# Minibinder design against a DUF7079 domain-containing protein

The target is a DUF7079 domain-containing protein from Pseudomonadota.

Target sequence: MSDQPSDKALCEALSELFVDRPVNYQAIANVAKYFSVHHVERALFEWVAPVCYSNALAPIPSIWTGFEPDQLWRDIVAHRQARAGAGLFRRVRWHAQQRFLHYYFAKEWRELSQYLSSGNPPHF

Starting binder sequence: QPLKLFRDPEFREALEEAERLGEEVVERYGPGDGDPEANKDLYFAVVITVLARFLAWRRARDEAQ

Co-folded model of the target and the binder:
Amino acid sequence: MSDQPSDKALCEALSELFVDRPVNYQAIANVAKYFSVHHVERALFEWVAPVCYSNALAPIPSIWTGFEPDQLWRDIVAHRQARAGAGLFRRVRWHAQQRFLHYYFAKEWRELSQYLSSGNPPHF
Amino acid sequence: QPLKLFRDPEFREALEEAERLGEEVVERYGPGDGDPEANKDLYFAVVITVLARFLAWRRARDEAQ
């Protein structure tokens, strides 16, 4: 079996940043450590956050219990496809969303990055 | 946590202003009633842009303290 987790597993782990409970950064890093920091950043801000943030707001109690992995992955694939085919205003909205997510989750990204680069790194 | 921001009074004030500007931009520059999805996308593009600028401003302010 491969020792490296899939992109699906990485996205499941990153989705924990969007659950309404304390974040276990070490648990996320245990999966994310197998990917480059740039790949993790891309997965977080281009794939996971757009799906989890827009779907996770306010009325859904299941946010605090975690995202269902298969549905999460289907939503990510659909988002990537929709982004590729988007018209002008939708592309501008996605760009604005990327900027917003980057500022809003800057602290969480910084904390995760510290576990990936300066804590107890995995065997390399 | 993402939901804490909606309880922040300073953020709520920024959101109200962003929504007011979004409505104005859609009314002035939107494609009109014939394309409601484009109107929504333009509205949210404006709202989200204003909020992103607010968060950037607030982070810079807090780091300068």

Every structure and change in binding described here is predicted, not measured.

## Round 1: glutamate 37 to tryptophan

This replacement ranks worse than the starting binder, which serves as the template. Glu37, in the binder's third helix, forms a salt bridge with target Arg90. Tryptophan cannot supply that negative charge, a plausible reason why the variant has no reliably predicted pose.

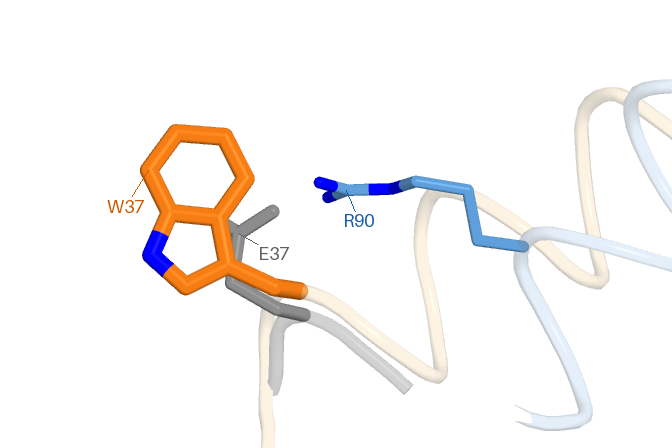
Glutamate 37 to tryptophan beside target Arg90, with the old side chain gray, the new one orange and the target's residues blue. Each close-up shows one of several predicted models, with close polar atoms joined by dashes; the text follows the consensus of the predictions, so the two can differ.

## Round 2: aspartate 41 to histidine

Predicted affinity is lower. One helical turn past Glu37, the binder's Asp41 lies against target Phe89 and forms salt bridges with both Arg90 and Arg93. The variant's placement is uncertain, but a mostly neutral histidine probably suits two arginines less well than a carboxylate does.

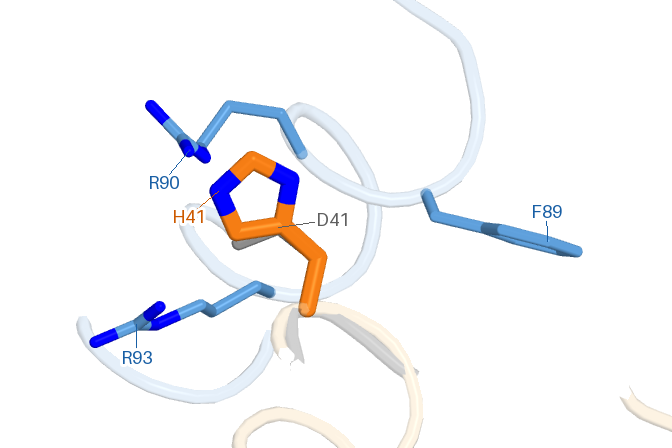
Aspartate 41 to histidine, overlaid on the template's pose, with target Phe89, Arg90 and Arg93.

## Round 3: leucine 55 to arginine

The variant underperforms in silico. Farther along the binder's third helix, Leu55 rests against target Phe100, Tyr103 and Tyr104. No dependable pose emerges for arginine, whose charged tip may be costly to bury in this aromatic patch.

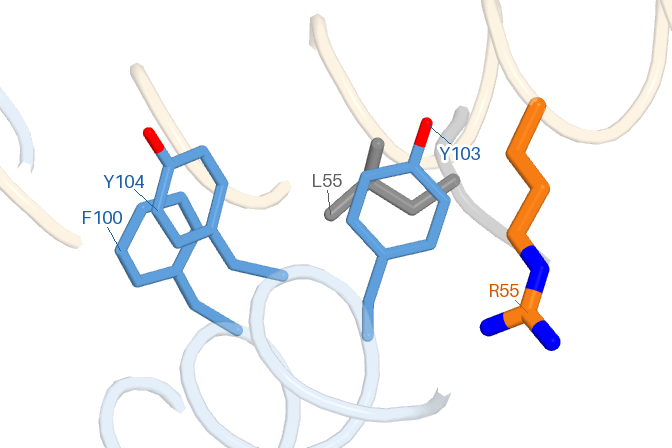
Leucine 55 to arginine, with target Phe100, Tyr103 and Tyr104.

## Round 4: alanine 45 to phenylalanine

This replacement is predicted to be damaging. The methyl group of binder Ala45 fits against Val92 and Arg93 on the facing target helix. A phenyl ring probably needs more room than the helices leave, although the model is too uncertain to establish a clash.

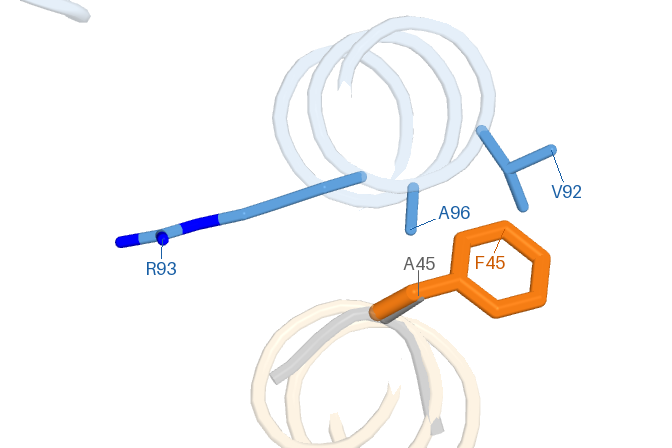
Alanine 45 to phenylalanine, overlaid on the template's pose, with target Val92, Arg93 and Ala96.

## Round 5: aspartate 41 to glutamine

The glutamine variant is predicted to bind worse, and its position on the target is unresolved. An amide can form hydrogen bonds but cannot reproduce aspartate's salt bridges to target Arg90 and Arg93. Together with histidine, it suggests that polarity alone is insufficient here.

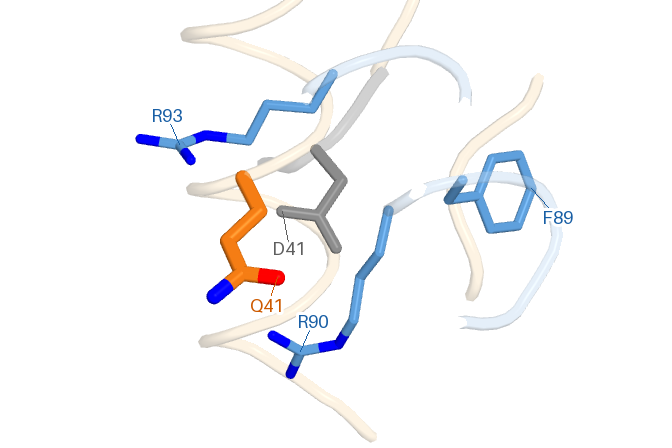
Aspartate 41 to glutamine, with target Phe89, Arg90 and Arg93.

## Round 6: aspartate 41 to serine, leucine 42 to isoleucine, leucine 55 to alanine, alanine 56 to isoleucine

Together these rank worse and yield no trustworthy pose. In the template, Leu42 touches target Phe89 and Ala56 touches target Tyr103; both become β-branched. Serine removes the charge facing the target's arginine pair, while alanine removes most of the side chain covering its aromatic patch. Any of these could contribute.

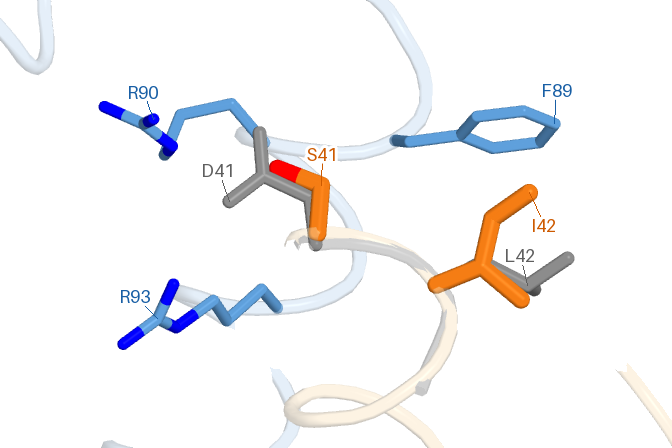
Aspartate 41 to serine and leucine 42 to isoleucine, overlaid on the template's pose, with target Phe89, Arg90 and Arg93.

## Round 7: phenylalanine 6 to tyrosine, alanine 45 to aspartate, isoleucine 48 to leucine, threonine 49 to valine

Predicted affinity is lower for this set, and its contacts cannot be assigned. The template's Phe6 meets target Leu57, its Ile48 meets target Ala96 and Phe100, and its Thr49 grazes that same alanine. Burying aspartate against target Val92, where binder Ala45 sits, may be unfavorable, but that effect is not isolated.

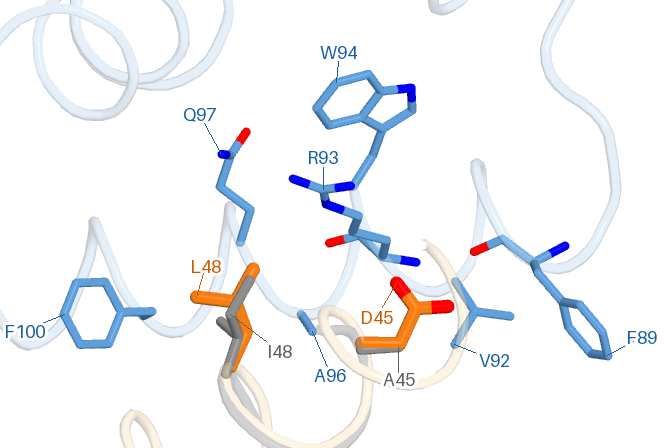
Isoleucine 48 to leucine and alanine 45 to aspartate, overlaid on the template's pose, with target Val92, Arg93, Ala96 and Phe100.

## Round 8: proline 31 to tyrosine

Tyrosine underperforms in silico. Pro31 sits in a binder loop and leans on target Phe89. Proline restricts the backbone, so replacing it may loosen the loop, though there is no firm pose to check this against.

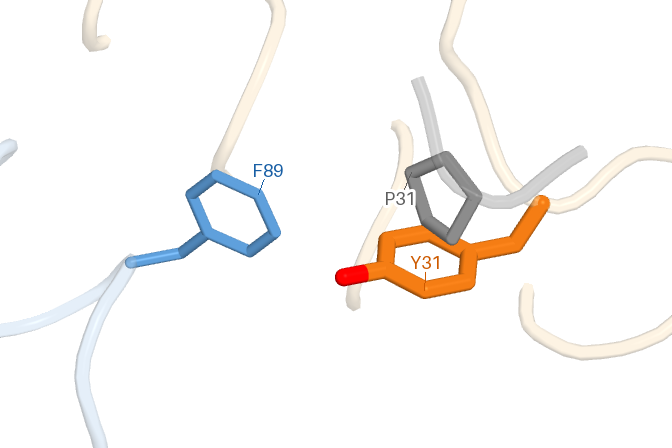
Proline 31 to tyrosine, with target Phe89.

## Round 9: proline 2 to tryptophan, alanine 38 to isoleucine, phenylalanine 44 to valine, leucine 55 to isoleucine

The combination is predicted to be damaging, so the starting binder remains the template. Its Pro2 contacts target Tyr104 and Phe105, with a backbone hydrogen bond to the former. Binder Ala38, Phe44 and Leu55 meet target Phe89, Arg93 and the aromatic patch, respectively. All the new side chains are hydrophobic, which suggests a problem of shape, but their placement is unclear.

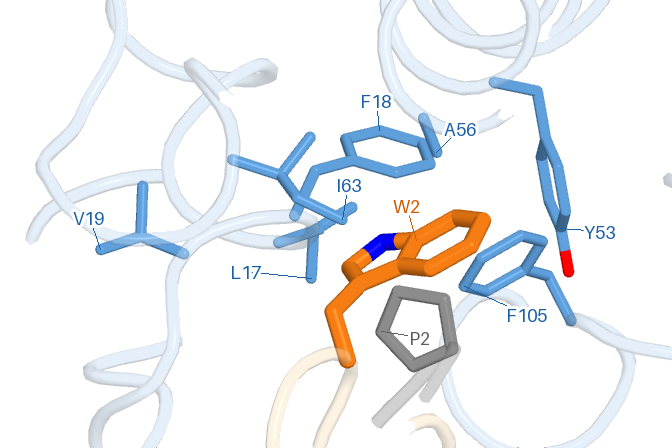
Proline 2 to tryptophan, with target residues including Phe18, Tyr53 and Phe105.

## Round 10: isoleucine 48 to glutamate

This variant ranks far better and becomes the template. In the middle of the binder's third helix, Ile48 contacts target Ala96 and Phe100. Glu48 keeps both contacts, reaches target Gln97, hydrogen-bonds to Tyr53 and forms a salt bridge with Arg93. The longer side chain seems to engage groups that isoleucine leaves unused. Elsewhere, binder Phe11 and Arg59 gain contacts with target Tyr104 and Tyr103, respectively.

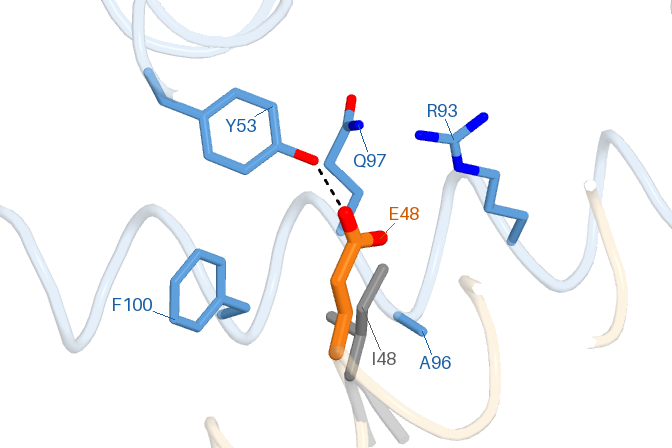
Isoleucine 48 to glutamate, with target Tyr53, Arg93, Ala96, Gln97 and Phe100.

## Round 11: leucine 5 to tyrosine, arginine 7 to asparagine, alanine 52 to tyrosine, leucine 55 to tryptophan

Against the new template, predicted affinity is far lower, with no credible pose. In the binder's first helix, Leu5 touches target Tyr104 and Arg7 pairs with target Asp20. Binder Ala52 fits against target Arg99 and Phe100, a turn from binder Leu55. Three larger rings may crowd the aromatic patch, and asparagine gives up a salt bridge; the effects cannot be separated.

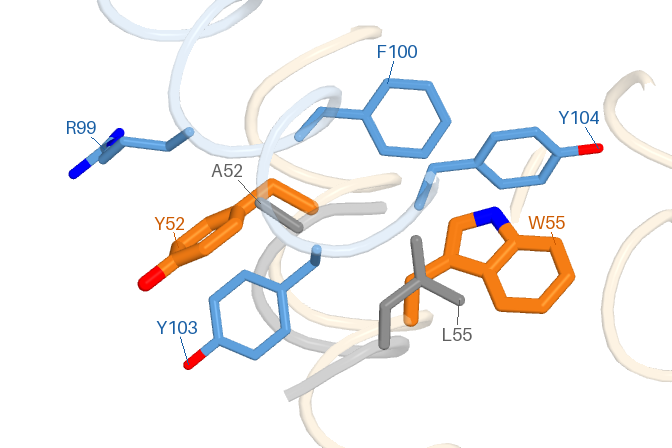
Alanine 52 to tyrosine and leucine 55 to tryptophan, with target Arg99, Phe100, Tyr103 and Tyr104.

## Round 12: leucine 51 to proline

Proline ranks far worse. Binder Leu51 helps enclose target Phe100. Lacking a backbone amide hydrogen, proline likely distorts the helix that carries most of the interface, consistent with the absence of a well-defined complex.

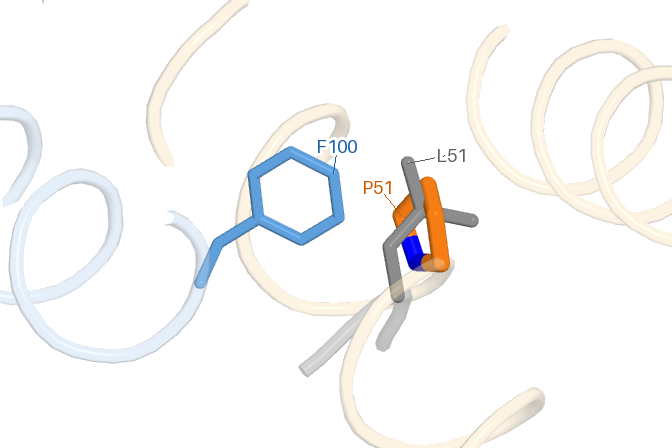
Leucine 51 to proline, with target Phe100.

## Round 13: leucine 55 to valine

The valine variant is predicted to bind far worse and cannot be placed reliably. Being shorter and less favorable in helices, valine probably fails to span target Phe100, Tyr103 and Tyr104 as leucine does. With the arginine result, this suggests that both shape and nonpolar character matter.

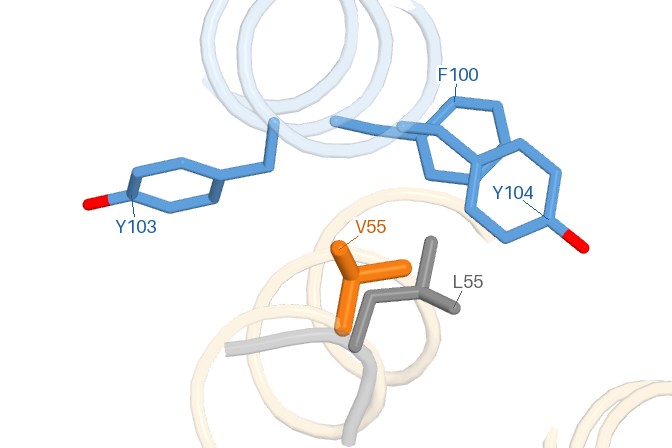
Leucine 55 to valine, with target Phe100, Tyr103 and Tyr104.

## Round 14: glutamine 1 to asparagine, alanine 38 to valine, leucine 42 to arginine, leucine 51 to valine

This set underperforms in silico by a wide margin. The template's Gln1 only brushes target Glu108, while its Ala38 and Leu42 flank target Phe89 and its Leu51 meets target Phe100. Added positive charge near the target's arginines, or poorer packing around either ring, could be responsible. The uncertain pose leaves this open.

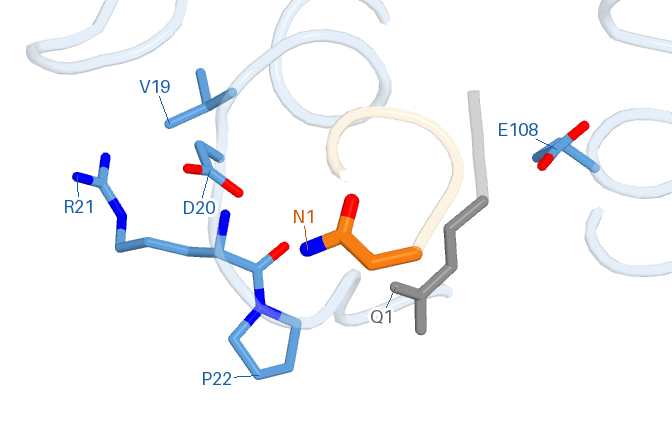
Glutamine 1 to asparagine, with target Asp20, Arg21 and Glu108.

## Round 15: phenylalanine 6 to methionine

Methionine is predicted to be tolerated, ranking about the same, and the template keeps phenylalanine. From the binder's first helix, Phe6 contacts target Leu57, Ala58 and Pro59. Met6 retains only Leu57, so the other two contacts appear to add little.

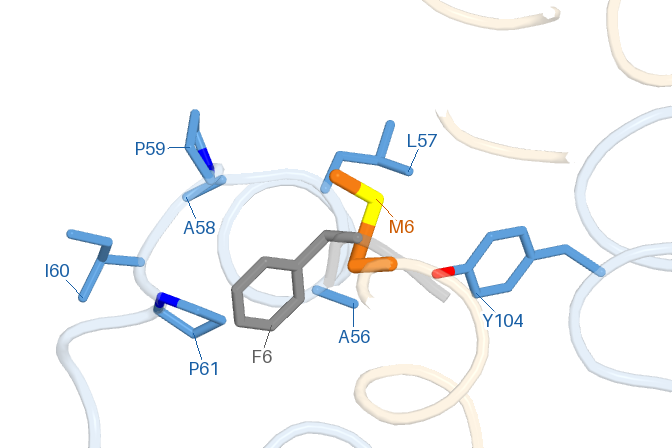
Phenylalanine 6 to methionine, with target Leu57, Ala58 and Pro59.

## Round 16: alanine 38 to glutamine, phenylalanine 44 to aspartate, alanine 45 to isoleucine, alanine 56 to leucine

Predicted affinity is much lower, and no convincing pose remains. The three binder alanines sit against target Phe89, Val92 and Tyr103, so enlarging them may hold the helices apart. Aspartate also removes the ring lying against target Arg93. No single replacement can be blamed.

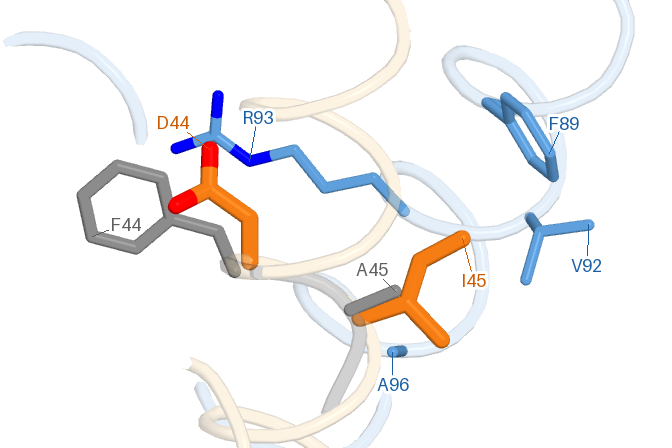
Alanine 45 to isoleucine and phenylalanine 44 to aspartate, overlaid on the template's pose, with target Phe89, Val92, Arg93 and Ala96.

## Round 17: glutamate 48 to tyrosine

Tyrosine outperforms the template in silico and is carried forward. It loses glutamate's hydrogen bond to target Tyr53 and salt bridge to Arg93, but keeps Ala96, Gln97 and Phe100 and adds Leu57. Binder Leu15 also gains contact with target Leu57. Filling this site therefore seems more important than bringing a charge to it.

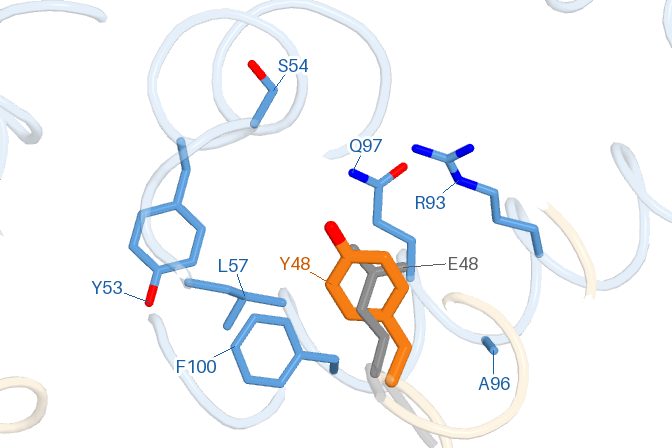
Glutamate 48 to tyrosine, with target Tyr53, Leu57, Arg93, Ala96, Gln97 and Phe100.

## Round 18: glutamine 1 to tyrosine, tyrosine 48 to phenylalanine, threonine 49 to isoleucine, arginine 53 to glutamate

The combination is predicted to be advantageous and becomes the template. The pose shifts, and binder Phe48 contacts target Tyr53 instead of Leu57 while keeping Ala96, Gln97 and Phe100. Where binder Arg53 only skims target Arg99, glutamate forms a salt bridge with it. Binder Ile49, like threonine, hardly reaches target Ala96, and binder Tyr1 trades glutamine's faint contacts for no stable ones.

Binder Leu5 and Leu15 lose their contacts with target Tyr104 and Leu57, respectively, while binder Arg59 no longer sits near the like charge of target Arg110. Better charge matching is a plausible explanation, but none of these replacements is tested alone.

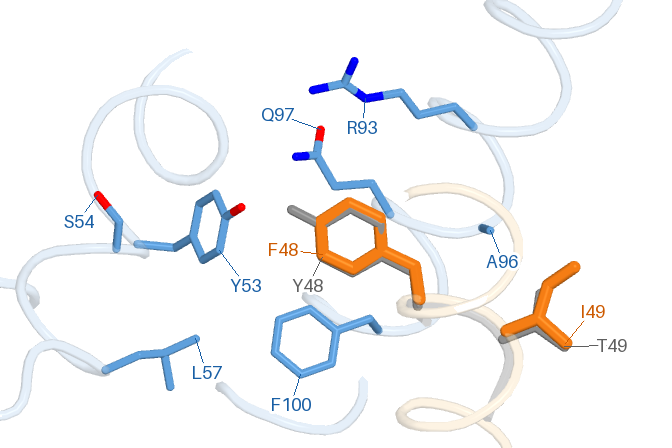
Tyrosine 48 to phenylalanine and threonine 49 to isoleucine, with target Tyr53, Leu57, Ala96, Gln97 and Phe100.

## The resulting design

The round 18 design is the best overall, ranking far better than the start, with a confidently predicted interface. It differs from the starting binder by carrying Tyr1, Phe48, Ile49 and Glu53.

Final sequence: YPLKLFRDPEFREALEEAERLGEEVVERYGPGDGDPEANKDLYFAVVFIVLAEFLAWRRARDEAQ

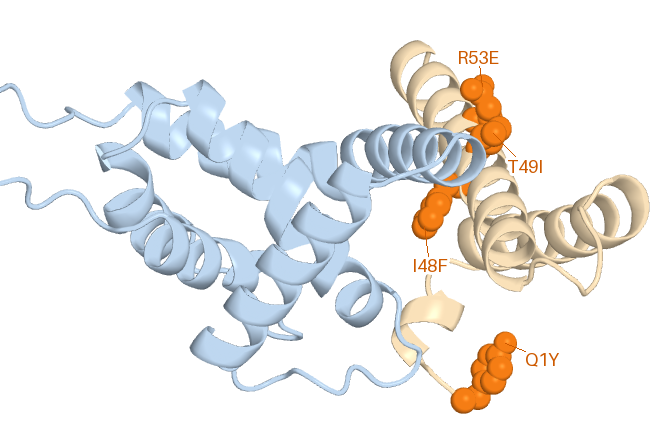
The final complex, with the target pale blue, the binder pale orange and side chains that differ from the start as orange spheres.

## What the predictions favor

The predictions favor a binder helix lying along the target from Phe89 to Tyr104. Binder position 48 offers the clearest gains, apparently through a side chain that covers target Ala96 and Phe100 while reaching Gln97. Glutamate does this, tyrosine ranks better, and phenylalanine serves in the best design.

Acidic binder residues are favored at 37 and 41, facing target Arg90 and Arg93, and possibly at 53, facing Arg99. Leucines at binder positions 51 and 55 suit the aromatic patch, and alanine suits 45. Support for the binder's Phe44 and its alanines at 38, 52 and 56 comes only from contacts and combined replacements, while position 6 accepts methionine.

In the binder, the predictions argue against neutralizing Glu37 or Asp41, adding bulk at 45, shortening or charging Leu55, exchanging Pro31 for tyrosine, and putting proline into the middle of the binding helix.